Redesigning a minibinder against phytoene synthase

The surface covered by the binder had two parts. One was a helical face, hydrophobic in the middle and charged at its edges, and the other was an extended strand near the end of the chain. Both belonged to 15-cis-phytoene synthase from Coptis chinensis, and the binder was an 80-residue miniprotein. All structures and binding effects described here were computed, not measured.

Target sequence: MSTATIVLELLVWPIKITNILRDVGEDALAGRVYLPQDELAAFGLSAKDIFAMKVSEKWKEFMKFQIERVRFYFSLAGEGAASFDLAFRLSIWTMLVSYQTVLGEIEDNNYDNLTKKSIWWEDQEASYAATSIH

Starting binder: MSKKTQEKEFEVDGQKSKLIATVEDSTPTIRLEVEDEFIEVTLKRKKKRVRLDILGFTIIIKFNGKTLIVDLDGEEIILN

Predicted complex (target, then binder):
């Protein structure tokens, strides 16, 4: 397995979690919860709390934990790419810009990714220009 | 025509790099140049704050419609 493949594989889980965090409110409206039930339980939460759309202190603590863990995996992938040329390293971080933006929006909304429409991140008047590789 | 720009040089793994903060027509753009590569972030209207972790740096961008503040690992650039 190549080193580049290892770096990309480190990103699969944190990208998946970021998408789940982005969409949790919309998924709940459709009757679905993709967050791990055992991790919810560890914070005193269940799917019922998500369906109730209640942004409790337990919910905020759970979101902080998830965001910190996702960022840790992003940093591991960045460190794993350190032996590559700078263009490759920058391309990894550039790909991560949109996912980092999702995490930041959750924090800026005081961890209310339940009652705030997650589609606002796609519809907001914010944009990010990706790098232009020469 | 209203265009304000400030630059700050720094190093990434011994390579010269540049952070360029620009406000043009009340629209802020932050550009990180590393060797021959770059990443550029533009804040659209109503967007007040962005955090980006890039190449081991944390960049925090704040814009209130007039003043742009860009923090690169604790060192600020301010455009009024």
């Amino acid at each position: 397995m190549s080193t580049a493949t290892i770096v990309l594989e480190l990103l699969v889980w944190p990208i998946k979690i970021t998408n789940i965090l982005r969409d949790v409110g919309e998924d709940a409206l459709a009757g679905r919860v993709y967050l791990p039930q055992d991790e919810l339980a560890a914070f005193g939460l269940s799917a019922k709390d998500i369906f109730a759309m209640k942004v409790s202190e337990k919910w905020k603590e759970f979101m902080k934990f998830q965001i910190e863990r996702v960022r840790f995996y992003f940093s591991l992938a960045g460190e794993g790419a350190a032996s590559f040329d700078l263009a490759f390293r920058l391309s990894i971080w550039t790909m991560l810009v949109s996912y980092q933006t999702v995490l930041g929006e959750i924090e800026d909304n005081n961890y209310d990714n339940l009652t705030k429409k997650s589609i606002w991140w796609e519809d907001q008047e914010a944009s990010y220009a990706a790098t232009s590789i020469h | 025509m209203s265009k304000k720009t400030q630059e700050k040089e720094f190093e990434v793994d011994g390579q010269k790099s540049k952070l360029i903060a620009t406000v043009e027509d009340s629209t802020p753009t932050i550009r990180l140049e590393v060797e021959d590569e770059f990443i550029e972030v533009t804040l659209k209207r109503k967007k007040k704050r962005v955090r980006l972790d890039i190449l081991g740096f944390t960049i925090i961008i704040k814009f209130n419609g007039k003043t742009l503040i860009v923090d690169l690992d604790g060192e600020e650039i301010i455009l009024n």

Each mutant was built from the best design so far, called the reference, and compared with it.

The first mutant was V50R+I54L+F63Y. In the starting binder, Ile54 lay in a loop against target Trp93, while the strand residues Val50 and Phe63 had no lasting contact with the target. With these changes, the binder was predicted to bind better. Its pose shifted, and Arg50 lay against target Gly104 and formed salt bridges with Glu105 and Asp108. Leu54 kept the Trp93 contact and added a backbone hydrogen bond to it, while Tyr63 stayed out of the interface. A positive side chain plausibly suited the acidic patch, though the three changes were not separated. This mutant became the reference.

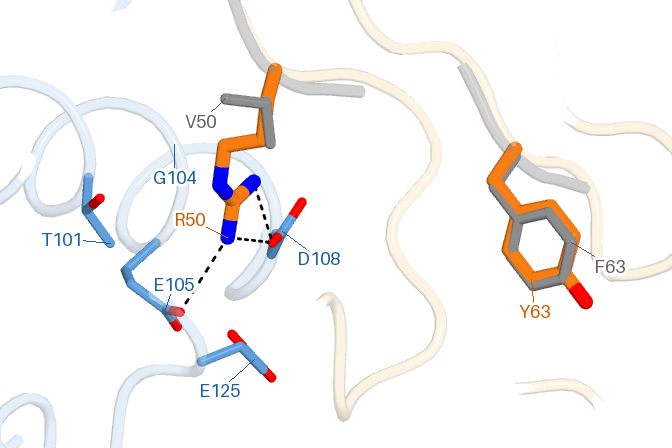
V50R and F63Y near target Gly104, Glu105 and Asp108, with the old binder laid onto the new pose, old side chains gray, new ones orange and target residues blue. Each close-up shows one of several predicted models, with close polar atoms joined by dashes; some don't hold up in repeat predictions, and the text doesn't count them.

I39V+R50L altered that arginine together with Ile39, which rested on target Trp93 and Val97 from the binder's fourth strand. The computed verdict was a large loss. The binder could no longer be placed reliably. Trimming a hydrophobic contact and removing the charge facing the acidic patch could both have contributed.

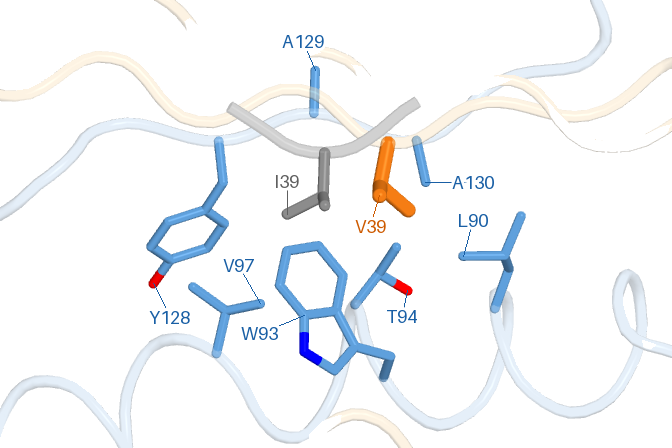
I39V beside target Leu90, Trp93, Thr94 and Val97.

I39Y+T42R+R45H changed the same isoleucine and two other binder residues. Thr42 had grazed target Glu125 and Ala126, and the loop residue Arg45 had made a salt bridge with target Glu105 and a backbone hydrogen bond to Glu125. Predicted binding after these changes was far weaker. No dependable pose emerged, so crowding by the bulky tyrosine and loss of the salt bridge remained only possible causes.

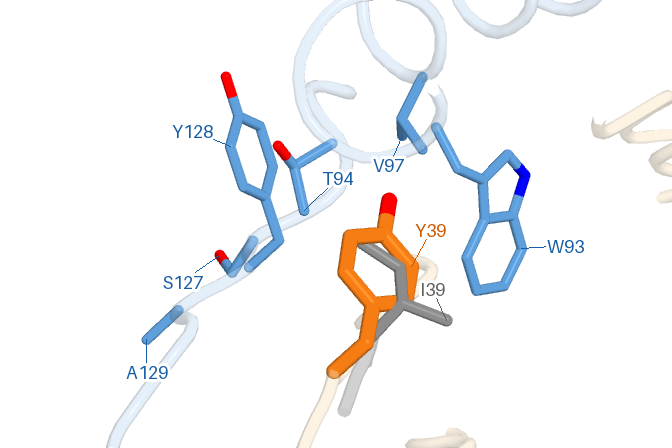
I39Y beside target Trp93, Val97 and Tyr128.

K44G removed a binder loop side chain that had leaned on target Glu125. The modelled consequence was strengthened binding. Gly44 only brushed target Ala126, but binder Glu37 gained a hydrogen bond to target Ser132, and binder Lys48 a salt bridge with target Asp108. Glycine allows backbone angles that other residues resist, and may have let the flanking strands settle. K44G was carried forward.

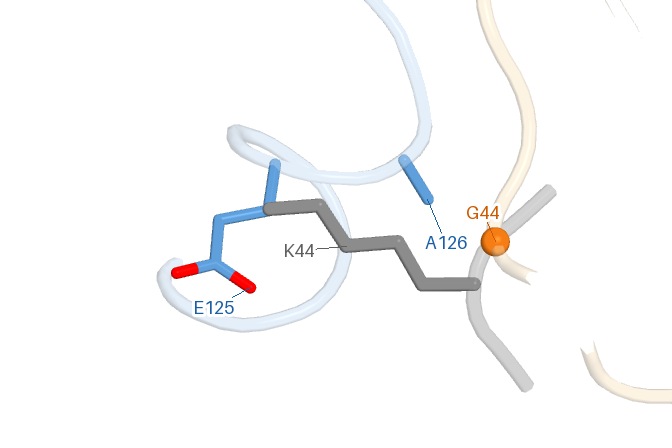
K44G beside target Glu125 and Ala126.

F38Y added a hydroxyl to binder Phe38, a fourth-strand residue lying against Thr131, Ser132 and Ile133 in the target's tail. The substitution reduced predicted affinity. Tyr38 made only glancing contact with Thr131 and Ile133. Binder Glu37 lost its bond to Ser132, and binder Glu40 its backbone pairing with target Ala129. In this setting, the more polar ring seemed to sit less well against the tail.

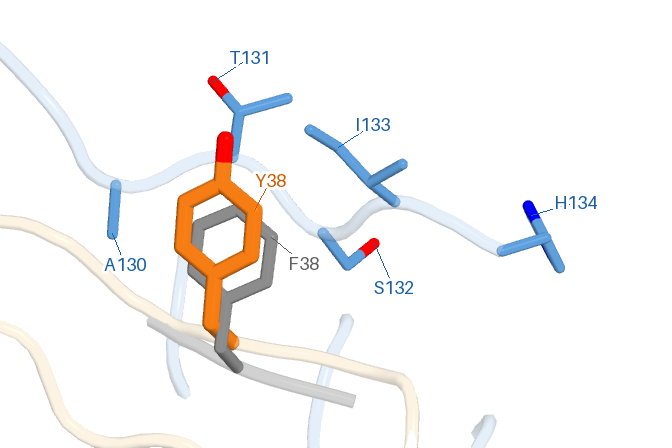
F38Y beside target Thr131, Ser132 and Ile133.

I39L moved the branch point of the binder side chain touching target Trp93 and Val97. When binding was computed for this mutant, the result was a large loss relative to the reference. Leu39 still touched both residues. Elsewhere, binder Leu55 reached target Gly78 and binder Glu37 lost its bond to target Ser132. These small differences did not explain the size of the loss, although isoleucine's shape and its preference for strands may have mattered.

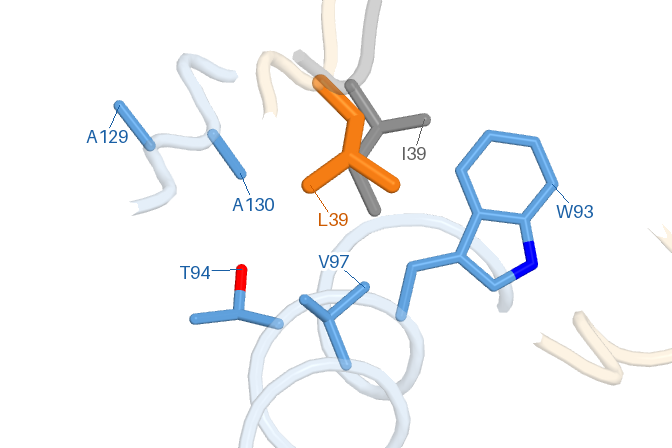
I39L beside target Trp93, Thr94 and Val97.

F38M put a flexible chain in place of the binder ring that lay on target Thr131, Ser132 and Ile133. The binder ended up with far worse predicted binding. Met38 touched Thr131 and Ile133 and paired with the Thr131 backbone. Binder Glu37 left target Ser132 for Arg89 and Trp93, binder Val34 lost target Leu86, and binder Lys48 lost target Asp108. Binder Arg51 also approached the like charge of target Arg71. The cost may have lain in this wider rearrangement.

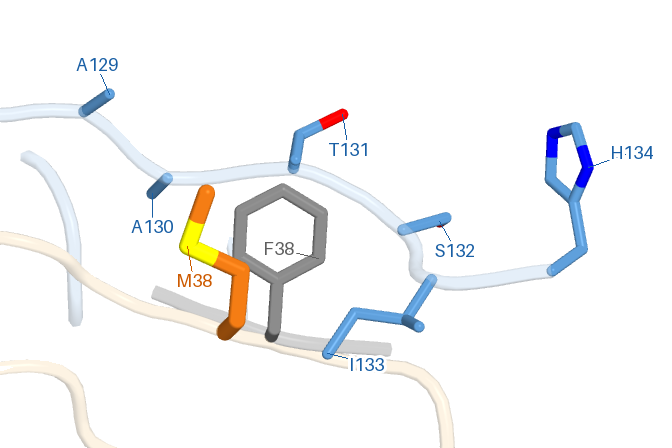
F38M beside target Thr131, Ser132 and Ile133.

F38Y+K48R+D53S combined the tyrosine at the target's tail with two changes in the binder's fifth strand. Lys48 had bridged target Glu105 and Asp108, while Asp53 had touched target Phe74 and Ser75 and made a backbone hydrogen bond to Gln100. The predicted verdict was a large loss. Tyr38 touched target Ala129, Thr131 and Ile133, Arg48 kept only the Asp108 bridge, and Ser53 lost Phe74. Either lost contact might have added to the cost seen with tyrosine alone.

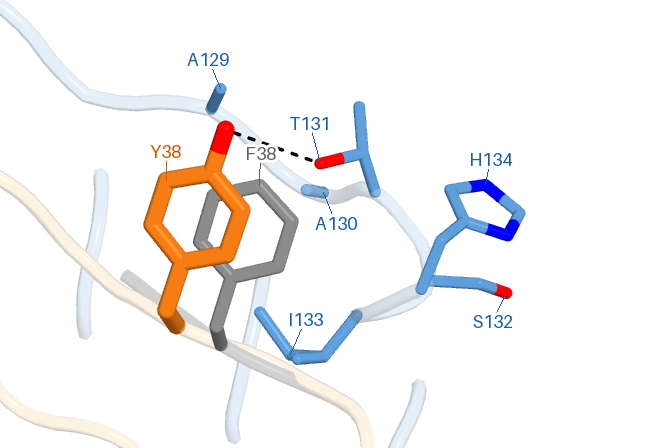
F38Y in the triple mutant, beside target Ala129, Thr131 and Ile133.

F38W enlarged the binder ring facing target Thr131, Ser132 and Ile133. Binding after this change was computed to be weaker. Trp38 merely skimmed Thr131. Binder Val12 and Leu55 gained contacts, but hydrogen bonds from binder Glu37, Glu40 and Leu54 to the target disappeared. The larger ring probably fitted poorly along the tail.

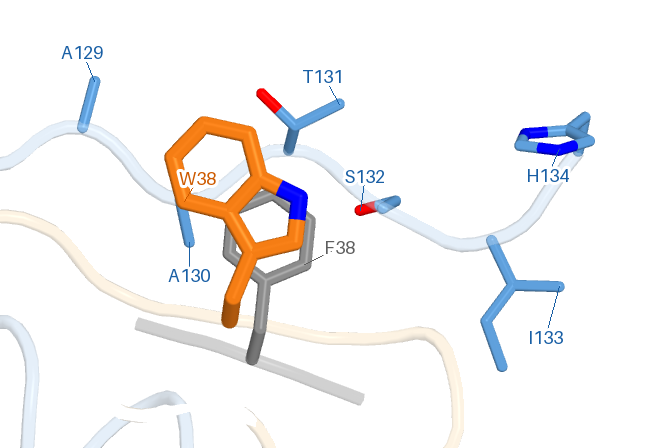
F38W beside target Ala129 through His134.

L55I changed a binder loop residue nestled among target Val7, Ala77, Ala81, Ile92 and Leu96. The predicted consequence was greatly weakened binding. Ile55 touched target Gly78, Ala81, Ala82, Arg89, Ile92 and Trp93 and made a backbone hydrogen bond to Arg89, while binder Glu37 lost target Ser132. Such ample contact did not account for the result, but a side chain branching next to the backbone may have strained the loop.

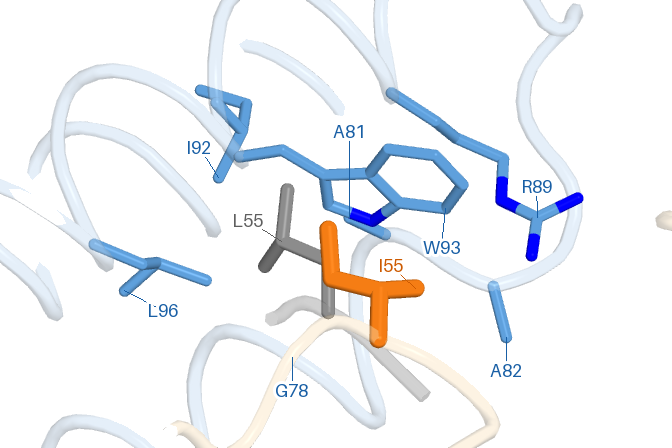
L55I among target Gly78, Ala81, Arg89, Ile92 and Trp93.

L32Q placed an amide in the binder's third strand, where leucine had rested on target Trp93. The substitution sharply reduced expected affinity. With no trustworthy pose, new contacts could not be assigned. Glutamine was probably a poor partner for the tryptophan ring, because burying an amide without satisfying its hydrogen bonds is costly.

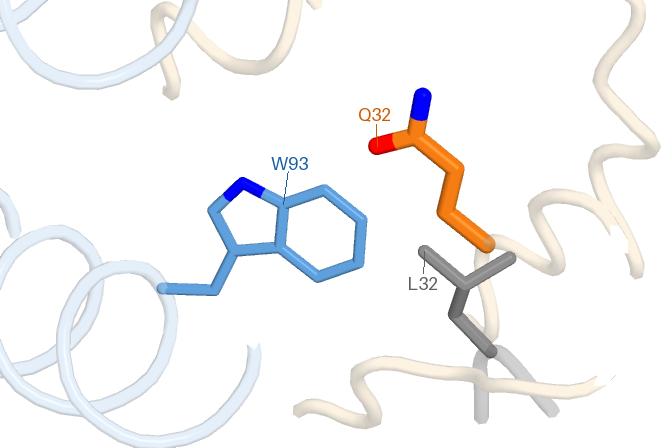
L32Q beside target Trp93.

L55G removed the binder side chain that touched target Val7, Ala77, Ala81, Ile92 and Leu96. Modelled binding for this mutant showed a gain over the reference. Gly55 only grazed target Ser75, Gly78 and Glu79, but binder Val12, Asp13 and Gln15 made new contacts with target Trp93, Ala82 and Arg89, respectively. Binder Glu37, Glu40 and Lys48 gave up their links to target Ser132, Ala129 and Asp108, which therefore appeared dispensable. A smaller, more flexible loop may have let the binder's first two strands approach the helices. L55G joined the reference.

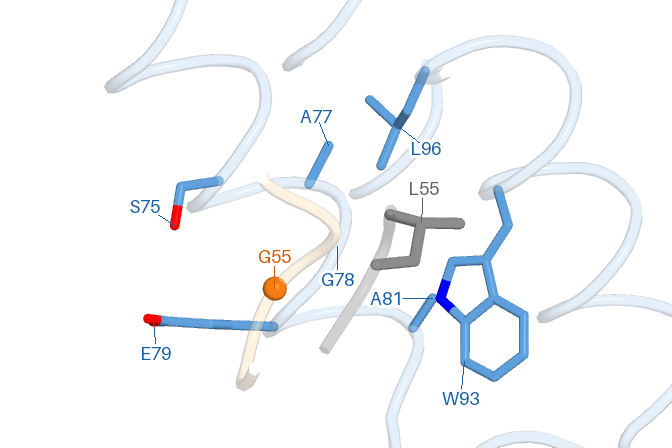
L55G beside target Ser75, Gly78, Glu79 and Leu96.

F38Y+V41L changed two residues of the binder's fourth strand. In the new reference, Phe38 touched target Ser132 and His134, and Val41 touched target Val97. With this pair, the binder was predicted to bind better. Tyr38 lay against His134, and Leu41 spanned target Val97 and Ala129. The longer leucine may have filled space between helix and strand, or the altered tail contacts may have made room for tyrosine. Neither change was tested alone in this background, and both were kept.

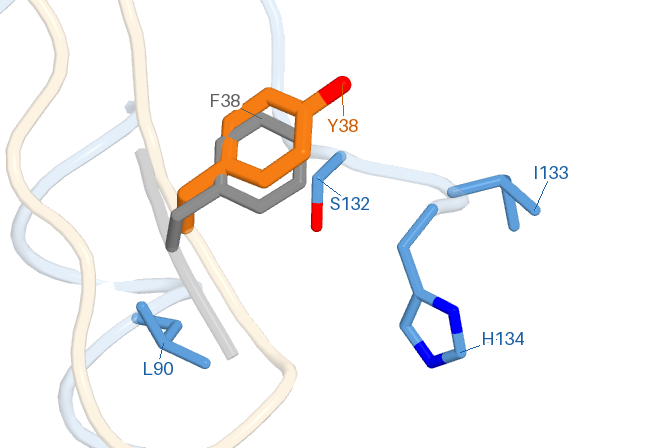
F38Y beside target Leu90, Ser132, Ile133 and His134.

D36S+E37Q neutralized two binder acids. Asp36 had brushed target His134 from a loop, and Glu37 had lain on target Leu86 and Leu90. The computed verdict was neutral. Both new residues kept those contacts, and binder Arg50 also touched target Thr101. The two negative charges seemed unnecessary, and the reference was retained.

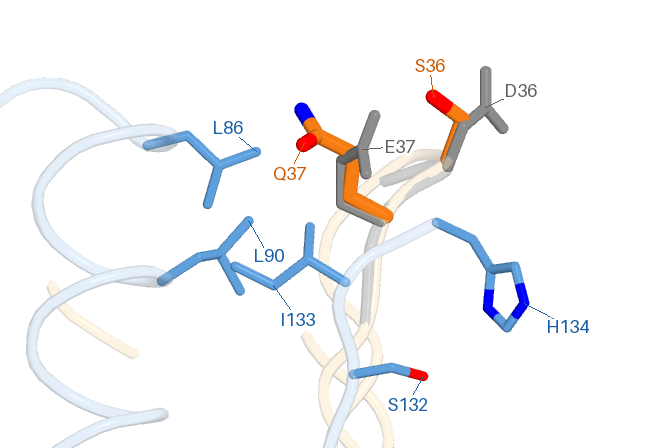
D36S and E37Q near target Leu86, Leu90 and His134.

R50V restored the binder's original valine. Arg50 had formed salt bridges with target Glu105 and Asp108, along with hydrogen bonds to Ser127 and the Gly104 backbone. Predicted binding after the reversal was far weaker. Val50 made only slight contact with target Thr101. This single change isolated the arginine's value, which probably came from having both the reach and the charge to engage the acidic patch.

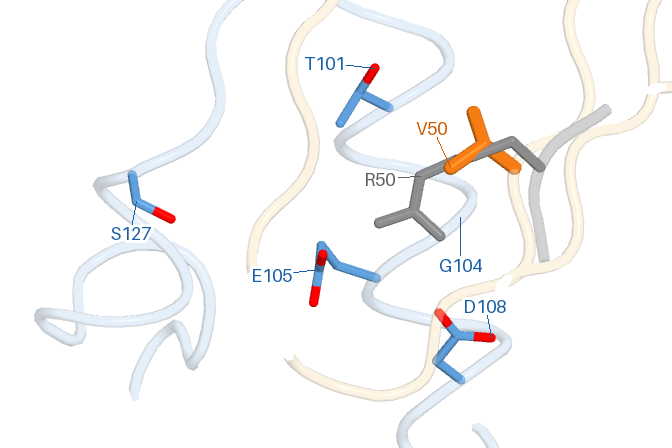
R50V beside target Thr101, Gly104, Glu105, Asp108 and Ser127.

L52I altered a residue in the binder's fifth strand that touched target Val97. The modelled consequence was preserved binding. Ile52 kept Val97 and reached target Gln100, and binder Tyr38, Ile39 and Asp53 gained contacts without evident benefit. Either hydrophobic isomer appeared to fit, and leucine stayed in the reference.

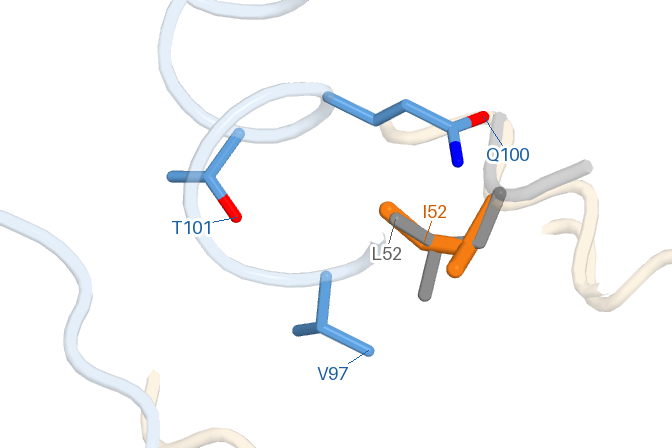
L52I beside target Val97, Gln100 and Thr101.

K48R exchanged one positive side chain for another where binder Lys48 had bridged target Glu105. The substitution was about neutral with respect to predicted affinity. Arg48 kept that bridge, added one to target Asp123 and touched Gln124. Binder Glu33 and Asp36 gained target Thr131, while binder Tyr38 lost target His134. Either positive residue seemed adequate in this background, and the change was not adopted.

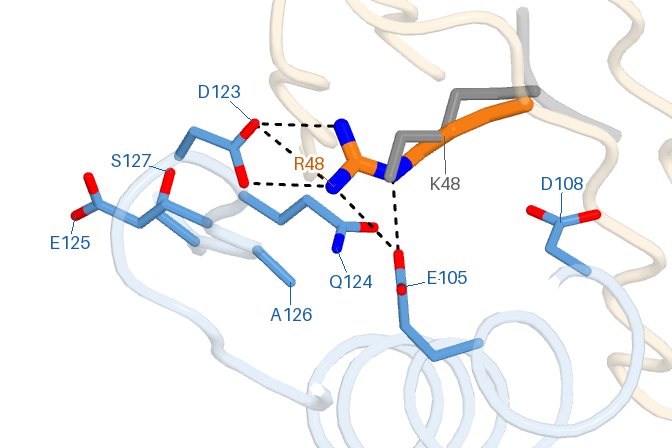
K48R near target Glu105, Asp108, Asp123 and Gln124.

The best design was therefore F38Y+V41L+K44G+V50R+I54L+L55G+F63Y. It was predicted to bind far better than the starting binder, and its interface was modelled with confidence.

Final binder: MSKKTQEKEFEVDGQKSKLIATVEDSTPTIRLEVEDEYIELTLGRKKKRRRLDLGGFTIIIKYNGKTLIVDLDGEEIILN

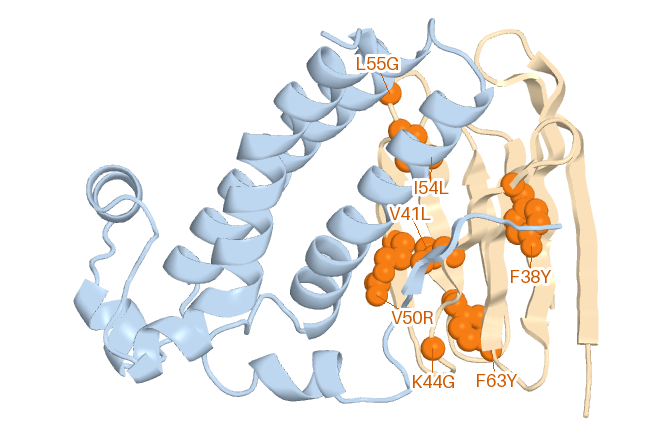
The final complex, with the target pale blue, the binder pale orange and side chains that differ from the start shown as orange spheres.

The predictions favored a hydrophobic cover over target Leu86, Leu90, Trp93 and Val97, supplied by binder Val12, Leu32, Val34, Ile39, Leu41, Leu52 and Phe57. Beside it, they favored positive charge facing target Glu105 and Asp108, above all arginine at binder position 50, with lysine or arginine at 48. Binder Asp13 and Gln15 gave target Arg89 polar partners, and backbone hydrogen bonds joined binder Thr42, Asp53 and Leu54 to target Tyr128, Gln100 and Trp93. Glycine was preferred at binder loop positions 44 and 55, even at the expense of local contacts.

On the binder, the predictions disfavored glutamine at 32, a short hydrophobic residue at 50, isoleucine at 55 and even a conservative replacement of Ile39. Position 38 did best with phenylalanine or, alongside Leu41 and Gly55, tyrosine, while methionine and tryptophan fared worse. Added contacts alone did not reliably improve predicted binding, which was best with well-fitting hydrophobic side chains around target Trp93, an arginine at the acidic patch and small residues in the two loops.